A tryptophan in a loop marked the binding site on ChrR, a bacterial anti-ECF sigma factor. Nearby lay a hydrophobic patch of strand residues and a loop carrying adjacent aspartates.

The target sequence was: MTEIVWKRLEDVTPQYVTEGISVCLLWQGKSNSQAMVVEIAPGAKWNGIDSHDDNSEEIFVISGIFNDGLRDYPAGTFIHHPIGSSHIPQSMTGCKLFIFYPAKLSK

The starting antibody Fv was: VH: QVQLVQSGAEVKKPGASVKVSCKASGYTFTAYEMHWVRQAPGQGLEWIGYILPYNGNTYYNQKFKNRVTMTRDTSTSTAYMELSRLRSEDTAVYYCARFFESAFRHTFRMNIWGQGTTLTVSS VL: DIQMTQSPSSLSASVGDRVTITCKASQSVQRGDFKFLNWYQQKPGKAPKLLIYAASILQSGVPSRFSGSGSGTDFTLTISPVQAEDFATYYCQQVYELPYTFGAGTKLELK

Backbone model:
């Protein structure tokens, strides 16, 4: 049986993946599925290539402007990054993102 | 269908050079670092270095820095590792491996490996 | 460089057993909640196969009888129950800092 899981963002300690980019893990599910809030400080940029092989990446821009290395996405934008895609997450203005990594279906 | 196919076995004399190829298919070659790892007979795994095919940038384990060169050809999706001034101790199986990184999940791993290339260095 | 020490170097087990393999790093391979420790399985004549990354995350397609745990410098791989196909050598790897380094391996032999 599954239970309802809930968490307030303010109760989660941010973990920095690089200077200016932090992650608050909200939920860990099966098959490496996850839900999180990511905060990118103004001018911050991932110094590698972010790639997706097990899960797609579903992004909703809560505030600010997100850039994935291709274009700017203002607040209110939904982005689907499919399995096999890669990008360079960054933000000139700073941004806050909700990100969901859905479980990969068994073949 | 993601796949790394390496060149065939090599037999070399001490002092020679060898160049091993690793052809990638089924994914965007330029989007992932290609790492190289070797394994001497009966021994464990030893990391050699990597190349980022997007721009050709490399990082070499200091143990090999003056003897290893990594290159790539983006038009054929092929990575290369050349090892010079070979010694008998370089006898090993050489693997290429695709390195995977996830920025926000902050995980790093070698999730796809080539079949290996056997190098024998003997006089 | 970070040295990775595995123990035991070899062990024998029967099908159905629970086995534990340990890996100790010469310095922490953890930053915050992120753990930079992977486990690989290698069968004779084959390339290594990724089993577990980030200390405890099971790679897709890997059976749930494999599990990983640990933090800081001390990590374990557990196989329970051991199956006949689990005869192999197991390697840990740190990806905390370059140069990435592997443990010397643990050979699991089945009776």
């Amino acid at each position: 049986m599954t239970e309802i899981v809930w968490k307030r963002l303010e109760d989660v300690t941010p973990q920095y993946v690089t200077e200016g980019i932090s992650v608050c893990l909200l939920w860990q599910g099966k098959s490496n599925s996850q839900a999180m809030v990511v905060e990118i400080a103004p001018g911050a940029k991932w110094n590698g290539i972010d790639s997706h092989d097990d899960n797609s990446e579903e992004i909703f821009v809560i505030s600010g402007i997100f850039n994935d290395g291709l274009r700017d996405y203002p607040a209110g934008t939904f982005i689907h990054h499919p399995i096999g895609s890669s990008h360079i997450p960054q933000s000139m203005t700073g941004c806050k993102l909700f990100i969901f990594y859905p479980a990969k279906l068994s073949k | 269908q993601v796949q790394l196919v390496q060149s065939g076995a090599e037999v070399k004399k001490p002092g020679a050079s060898v160049k091993v190829s690793c052809k990638a298919s089924g994914y965007t070659f330029t989007a992932y670092e290609m790492h190289w790892v070797r394994q001497a007979p009966g021994q464990g795994l030893e990391w050699i270095g990597y190349i980022l095919p997007y721009n050709g940038n490399t990082y070499y384990n200091q143990k090999f820095k003056n003897r290893v060169t990594m290159t790539r050809d983006t038009s054929t999706s092929t990575a290369y590792m050349e090892l010079s001034r070979l010694r008998s101790e370089d006898t090993a199986v050489y693997y290429c491996a695709r390195f995977f990184e996830s920025a926000f999940r902050h995980t790093f791993r070698m999730n796809i490996w080539g079949q290996g290339t056997t190098l024998t260095v003997s006089s | 460089d970070i040295q990775m020490t595995q123990s035991p170097s070899s062990l024998s087990a029967s099908v159905g057993d629970r086995v534990t393999i340990t890996c100790k790093a010469s310095q922490s391979v953890q930053r915050g909640d992120f753990k930079f420790l992977n486990w690989y399985q290698q069968k004779p004549g084959k390339a290594p196969k990724l089993l577990i990354y980030a200390a405890s995350i099971l790679q897709s397609g890997v059976p749930s009888r494999f599990s990983g745990s640990g933090s800081g410098t001390d990590f374990t791989l557990t196989i329970s129950p051991v199956q006949a196909e689990d005869f192999a050598t197991y390697y840990c790897q740190q990806v905390y800092e370059l140069p990435y380094t592997f443990g010397a391996g643990t050979k699991l032999e089945l009776k």

All structures and shifts in binding described here came from computation, and none was measured. Numbering ran sequentially along each chain. Binder residues are marked VH or VL, and unmarked residues are the target's.

The first mutant combined VH Arg105Tyr and VH His106Tyr in CDR-H3. The arginine had hydrogen-bonded to Asn32, Gln34 and Asn55 and rested on Tyr101, while the histidine touched Val17 and Trp46. By prediction, the pair may have rendered the binder far less potent than the starting design. No reliable pose emerged, leaving the cause unclear.

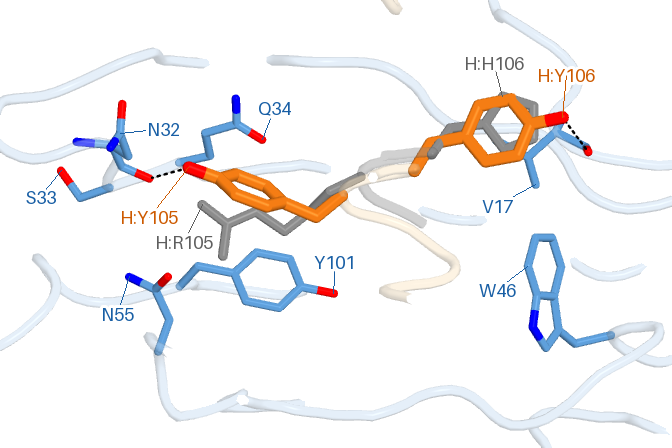
VH Arg105Tyr and VH His106Tyr are shown near Asn32, Tyr101 and Trp46, with old side chains gray, new ones orange and target residues blue. These views use one predicted model apiece and draw its polar contacts as dashes; a bond that most other predictions lack is treated as absent in the text.

VH Glu101Asp shortened a CDR-H3 side chain that had lain along Gly48 and Ile49 and hydrogen-bonded to the Ile49 backbone. This mutant was expected to bind less avidly than the start. Aspartate, apparently too short to sit as glutamate had, only grazed the loop, and the position lost its main-chain bond to Ser51 as well.

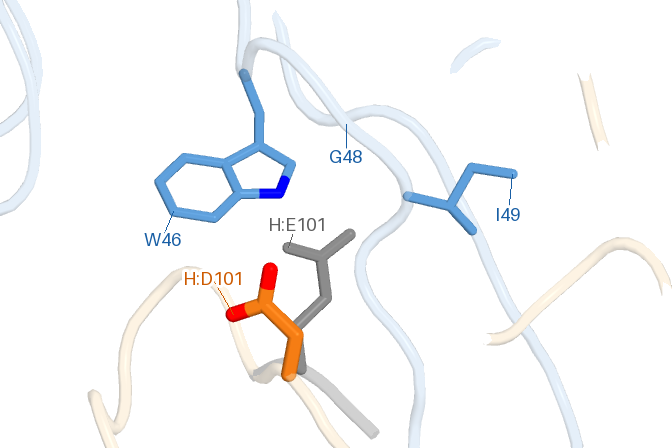
VH Glu101Asp is shown beside Trp46, Gly48 and Ile49.

VH Glu101Ser replaced the same glutamate with a small, neutral residue. Against the start, it likely won on predicted binding, and it was carried forward. Serine kept the bonds to both Ile49 and Ser51, suggesting that these mattered more than length or charge.

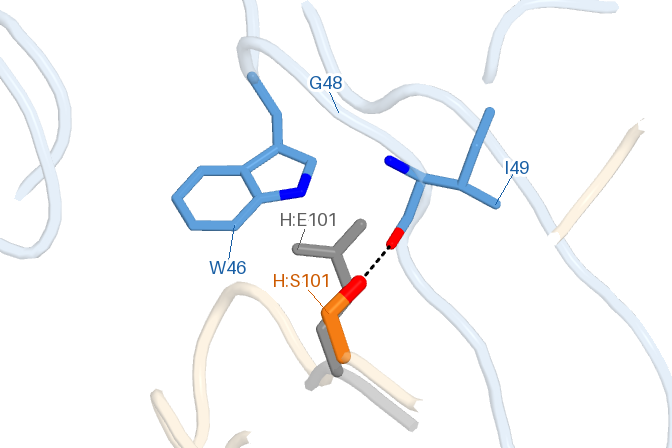
VH Glu101Ser is shown beside Trp46, Gly48 and Ile49.

VH Tyr32Asp, at a CDR-H1 contact with Ser51, was paired with VH His106Tyr, beside Val17 and Trp46. As modelled, they may have left the binder about as potent as the best design so far, and neither was kept. Aspartate hydrogen-bonded to Ser51, while tyrosine retained the histidine's partners and bonded to the Val17 backbone. The new bonds perhaps only repaid the cost of displacing water.

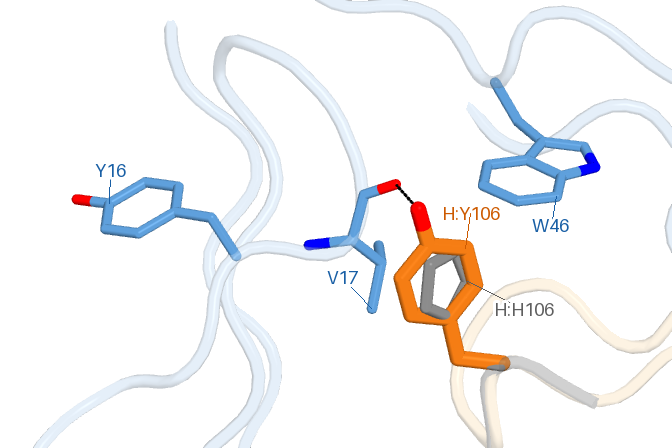
VH His106Tyr is shown with Tyr16, Val17 and Trp46.

VH Phe104Ile and VL Phe34Val exchanged rings for branched side chains. The CDR-H3 ring had nestled among Ile21, Val23, Val38, Pro89 and Ile99, and the CDR-L1 ring against Gln15 and Val17. The mutant was expected to bind far less avidly than the best design so far. It could not be placed with confidence, so lost hydrophobic packing was only a plausible explanation.

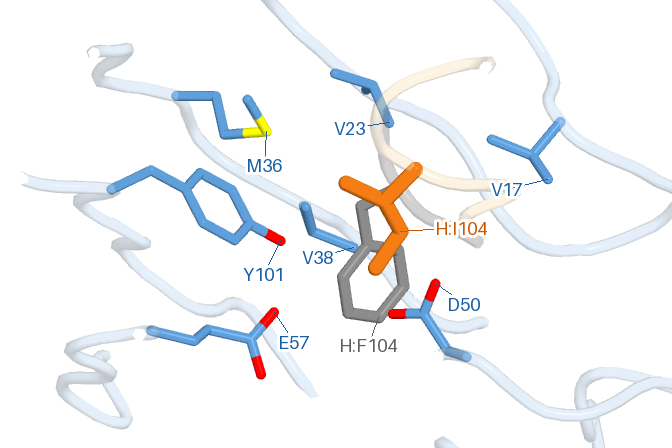
VH Phe104Ile is shown among Val23, Met36, Val38 and Tyr101.

VH Arg105Phe and VH Arg109Lys altered the arginine bonded to Asn32, Gln34 and Asn55 and another in CDR-H3 that formed salt bridges with Asp53 and Asp54. Against the best design so far, they likely lost heavily on computed binding. Phenylalanine touched the same neighbours without hydrogen bonds, and lysine found no lasting partner. Either loss of polar contacts could have been responsible.

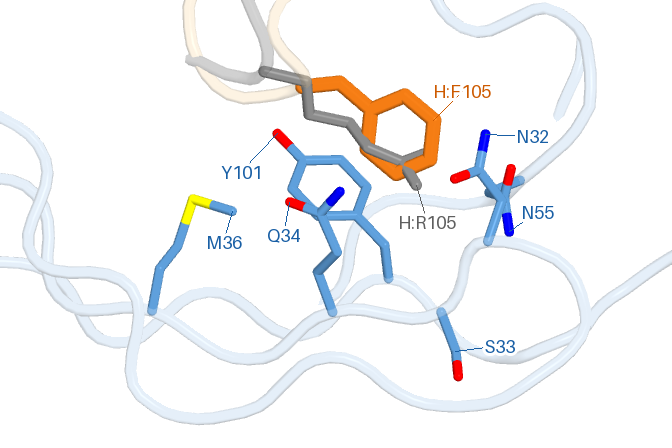
VH Arg105Phe is shown with Asn32, Gln34, Asn55 and Tyr101.

VH Phe108Tyr added a hydroxyl to a CDR-H3 ring that leaned on Trp46. By prediction, this may have made the binder less potent than the best design so far. The tyrosine scarcely met Trp46, perhaps because accommodating its polar tip displaced the ring.

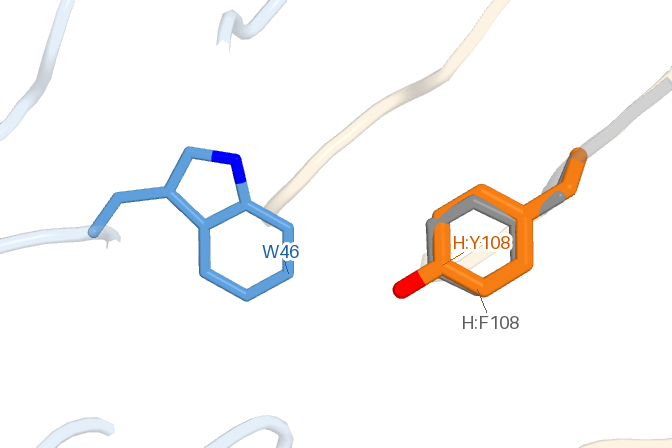
VH Phe108Tyr is shown next to Trp46.

VH His106Gln changed the contact with Val17 and Trp46, while VL Gly32Tyr placed a ring where CDR-L1 had only brushed Gln15. This mutant was expected to bind more avidly than the best design so far, and both changes were kept. Glutamine retained only Val17, but tyrosine lay against Gln15 and Tyr16, and VL Asp33 gained a hydrogen bond to Gln15. Fuller coverage of that strand may have helped, although neither change was tested alone.

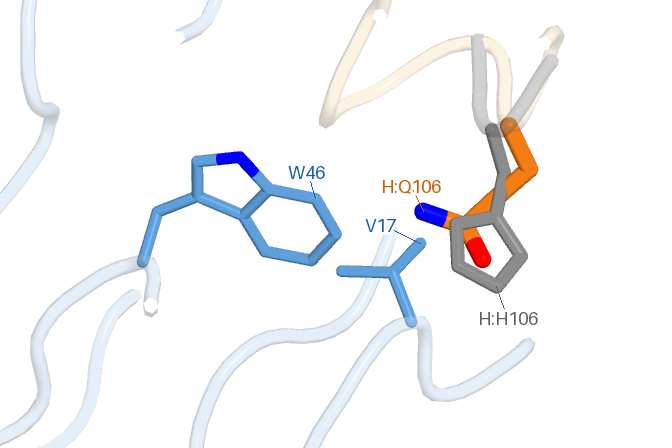
VH His106Gln is shown with Val17 and Trp46.

VH Phe104Ile and VH Gln106Ile replaced the ring in the hydrophobic patch and the glutamine on Val17. Against the best design so far, they likely lost by a wide margin on predicted binding. VH Ile106 reached Val17 and Trp46, but VH Ile104 retained only Val38, suggesting an underfilled pocket.

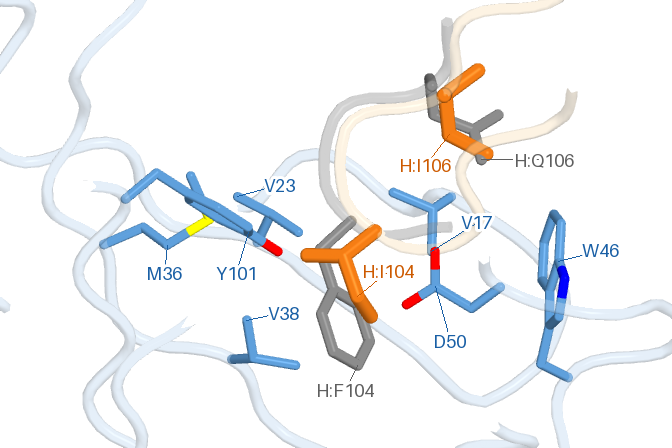
VH Phe104Ile and VH Gln106Ile are shown with Val17, Val23, Val38 and Trp46.

VH Ser101Thr and VH Arg105Gln changed the serine bonded to Ile49 and Ser51 and the arginine bonded to Asn32, Gln34 and Asn55. As computed, they may have left potency about level with the best design so far, and they were not kept. Threonine preserved the serine's bonds. Glutamine lost Asn55 but held Gln34, Tyr101 and the Asn32 backbone, so a positive charge there appeared dispensable.

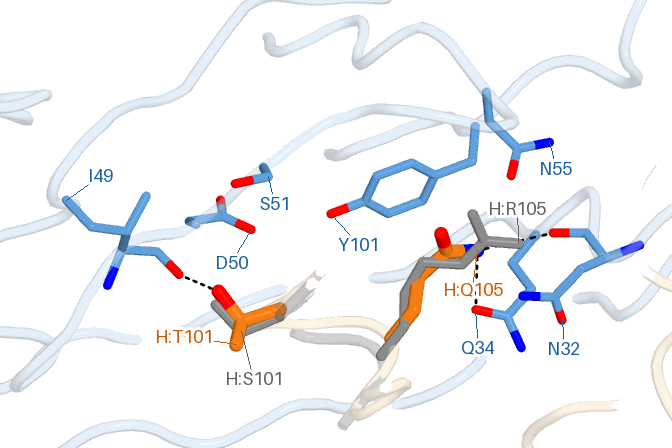
VH Ser101Thr and VH Arg105Gln are shown with Ile49, Ser51, Asn32 and Gln34.

VH Ser101Phe removed the hydroxyl bonded to Ile49, and VL Tyr53Phe removed a framework hydroxyl then bonded to Asp54. The mutant was expected to bind less avidly than the best design so far. VH Phe101 spread over Trp46, Gly48 and Ile49, but both side-chain bonds vanished and VH Phe108 lost Trp46. The added packing apparently failed to compensate.

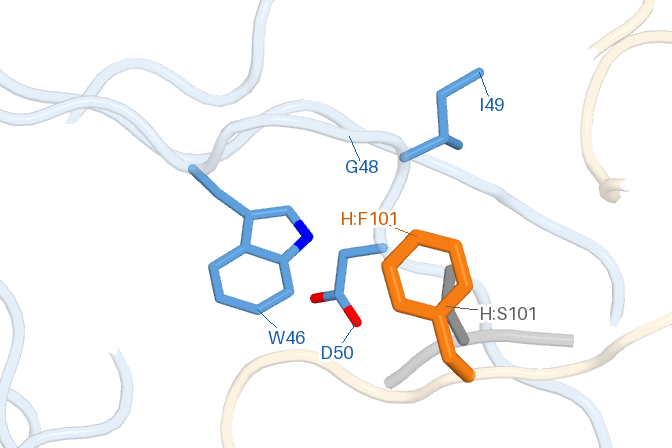
VH Ser101Phe is shown with Trp46, Gly48, Ile49 and Asp50.

VH Phe104Ala cut the ring in the hydrophobic patch back to a methyl group. Against the best design so far, it likely lost badly on modelled binding. Alanine made only glancing contacts, and this lone change supported the inference that the pocket needed a large occupant.

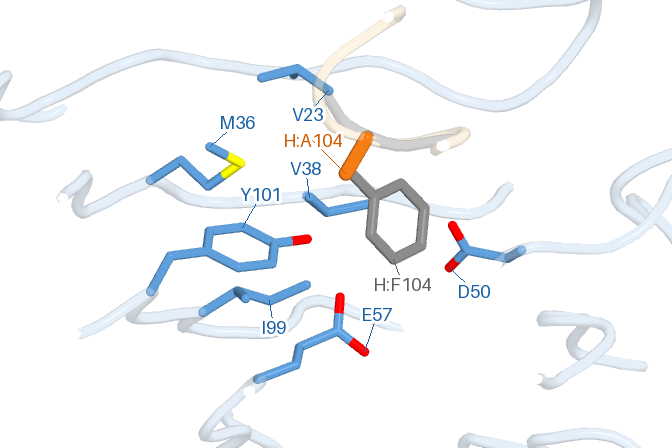
VH Phe104Ala is shown among Val23, Met36, Val38 and Ile99.

VH Ala31Gly changed a CDR-H1 residue whose backbone bonded to Ser51, and VH Phe100Asn replaced a CDR-H3 ring lying over Ser51 and Asp53. By prediction, they may have rendered the binder more potent than the best design so far, and both were carried forward. Glycine made little contact, but asparagine hydrogen-bonded to Ser51 and Asp53. VH Tyr32 also gained a bond to Asp53, and the VH Ser101 backbone gained one to Ser51. A polar network probably suited this loop, though the credit could not be divided.

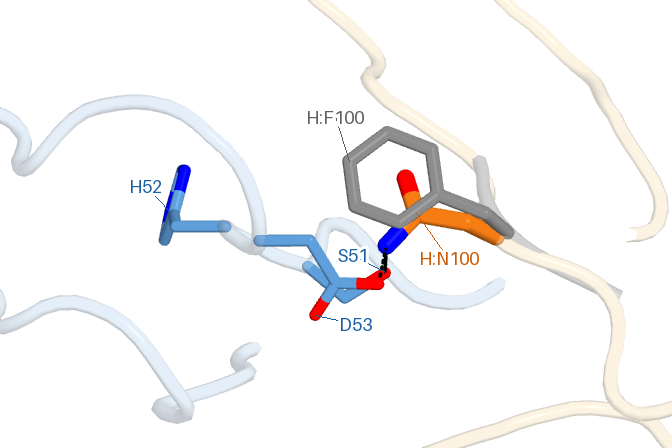
VH Phe100Asn is shown with Ser51, His52 and Asp53.

VH Tyr32His and VL Tyr32Gln replaced, respectively, the tyrosine against Ser51 and Asp53 and the one against Gln15 and Tyr16. This mutant was expected to bind far less avidly than the best design so far. Histidine still bonded to Asp53, and glutamine reached Val12 and the backbones of Thr13, Val23 and Leu25. However, the pose shifted, VH Asn100 lost its hydrogen bonds, and VH Arg98 lost a salt bridge to Asp53, which probably outweighed the gains.

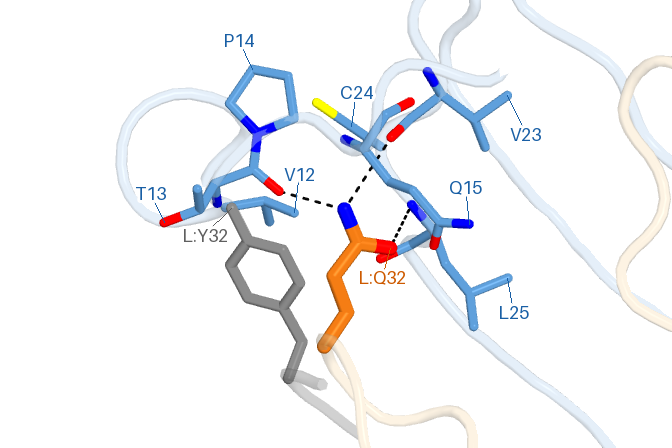
VL Tyr32Gln is shown near Val12, Thr13, Val23 and Leu25, with the old binder laid onto the new pose.

VH Asn100Lys and VH Gln106Leu changed the asparagine bonded to Ser51 and Asp53 and the glutamine on Val17. Against the best design so far, they likely lost heavily on predicted binding. Leucine touched Val17 and Trp46. Lysine bonded to the Ser51 backbone and lay along His52 and Asp53 without forming a salt bridge, so its charge seemed a poor substitute for a well-placed amide.

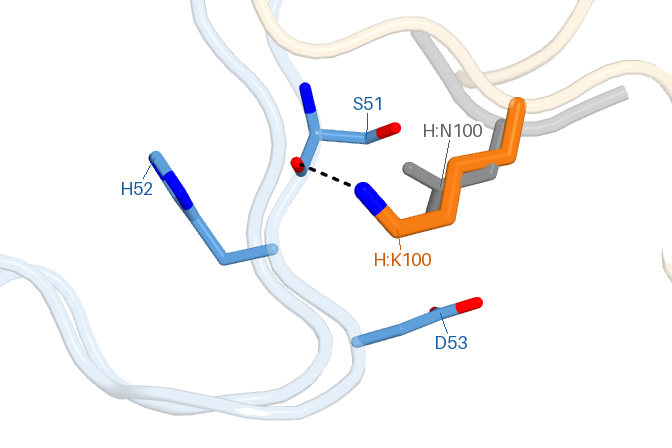
VH Asn100Lys is shown with Ser51, His52 and Asp53.

The best design overall carried VH Ala31Gly, VH Phe100Asn, VH Glu101Ser, VH His106Gln and VL Gly32Tyr. It was predicted to bind far better than the start, with a confidently modelled interface.

Its sequence was: VH: QVQLVQSGAEVKKPGASVKVSCKASGYTFTGYEMHWVRQAPGQGLEWIGYILPYNGNTYYNQKFKNRVTMTRDTSTSTAYMELSRLRSEDTAVYYCARFNSSAFRQTFRMNIWGQGTTLTVSS VL: DIQMTQSPSSLSASVGDRVTITCKASQSVQRYDFKFLNWYQQKPGKAPKLLIYAASILQSGVPSRFSGSGSGTDFTLTISPVQAEDFATYYCQQVYELPYTFGAGTKLELK

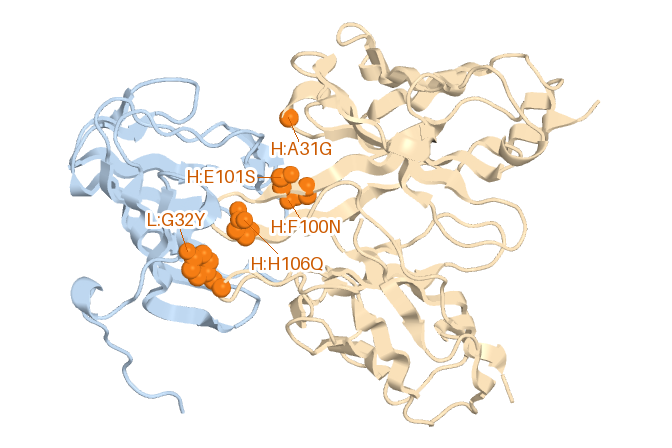
The whole final complex is shown with the target pale blue, the binder pale orange and the side chains that differ from the start as orange spheres.

The predictions favored an interface carried by CDR-H3, with phenylalanine at VH 104 filling the hydrophobic pocket and another at VH 108 against Trp46. Along the stretch from Ser51 to Asp54, they favored polar partners: VH Asn100, VH Tyr32 and VH Asn111 for hydrogen bonds, and VH Arg98 and VH Arg109 for salt bridges. VH 101 was best served by a small hydroxyl-bearing residue that kept the main chain paired with Ser51, and VH 105 by a hydrogen-bonding arginine or glutamine. The preferred CDR-L1 covered Gln15 to Val17 with aromatic rings at VL 32 and VL 34.

The predictions argued against shrinking VH Phe104, adding a hydroxyl to VH Phe108 or placing aspartate at VH 101. With less certainty, because the changes came in pairs, they also disfavored aromatic rings at VH 101 or VH 105, lysine at VH 100 or VH 109, and replacement of VH Tyr32 and VL Tyr32 together.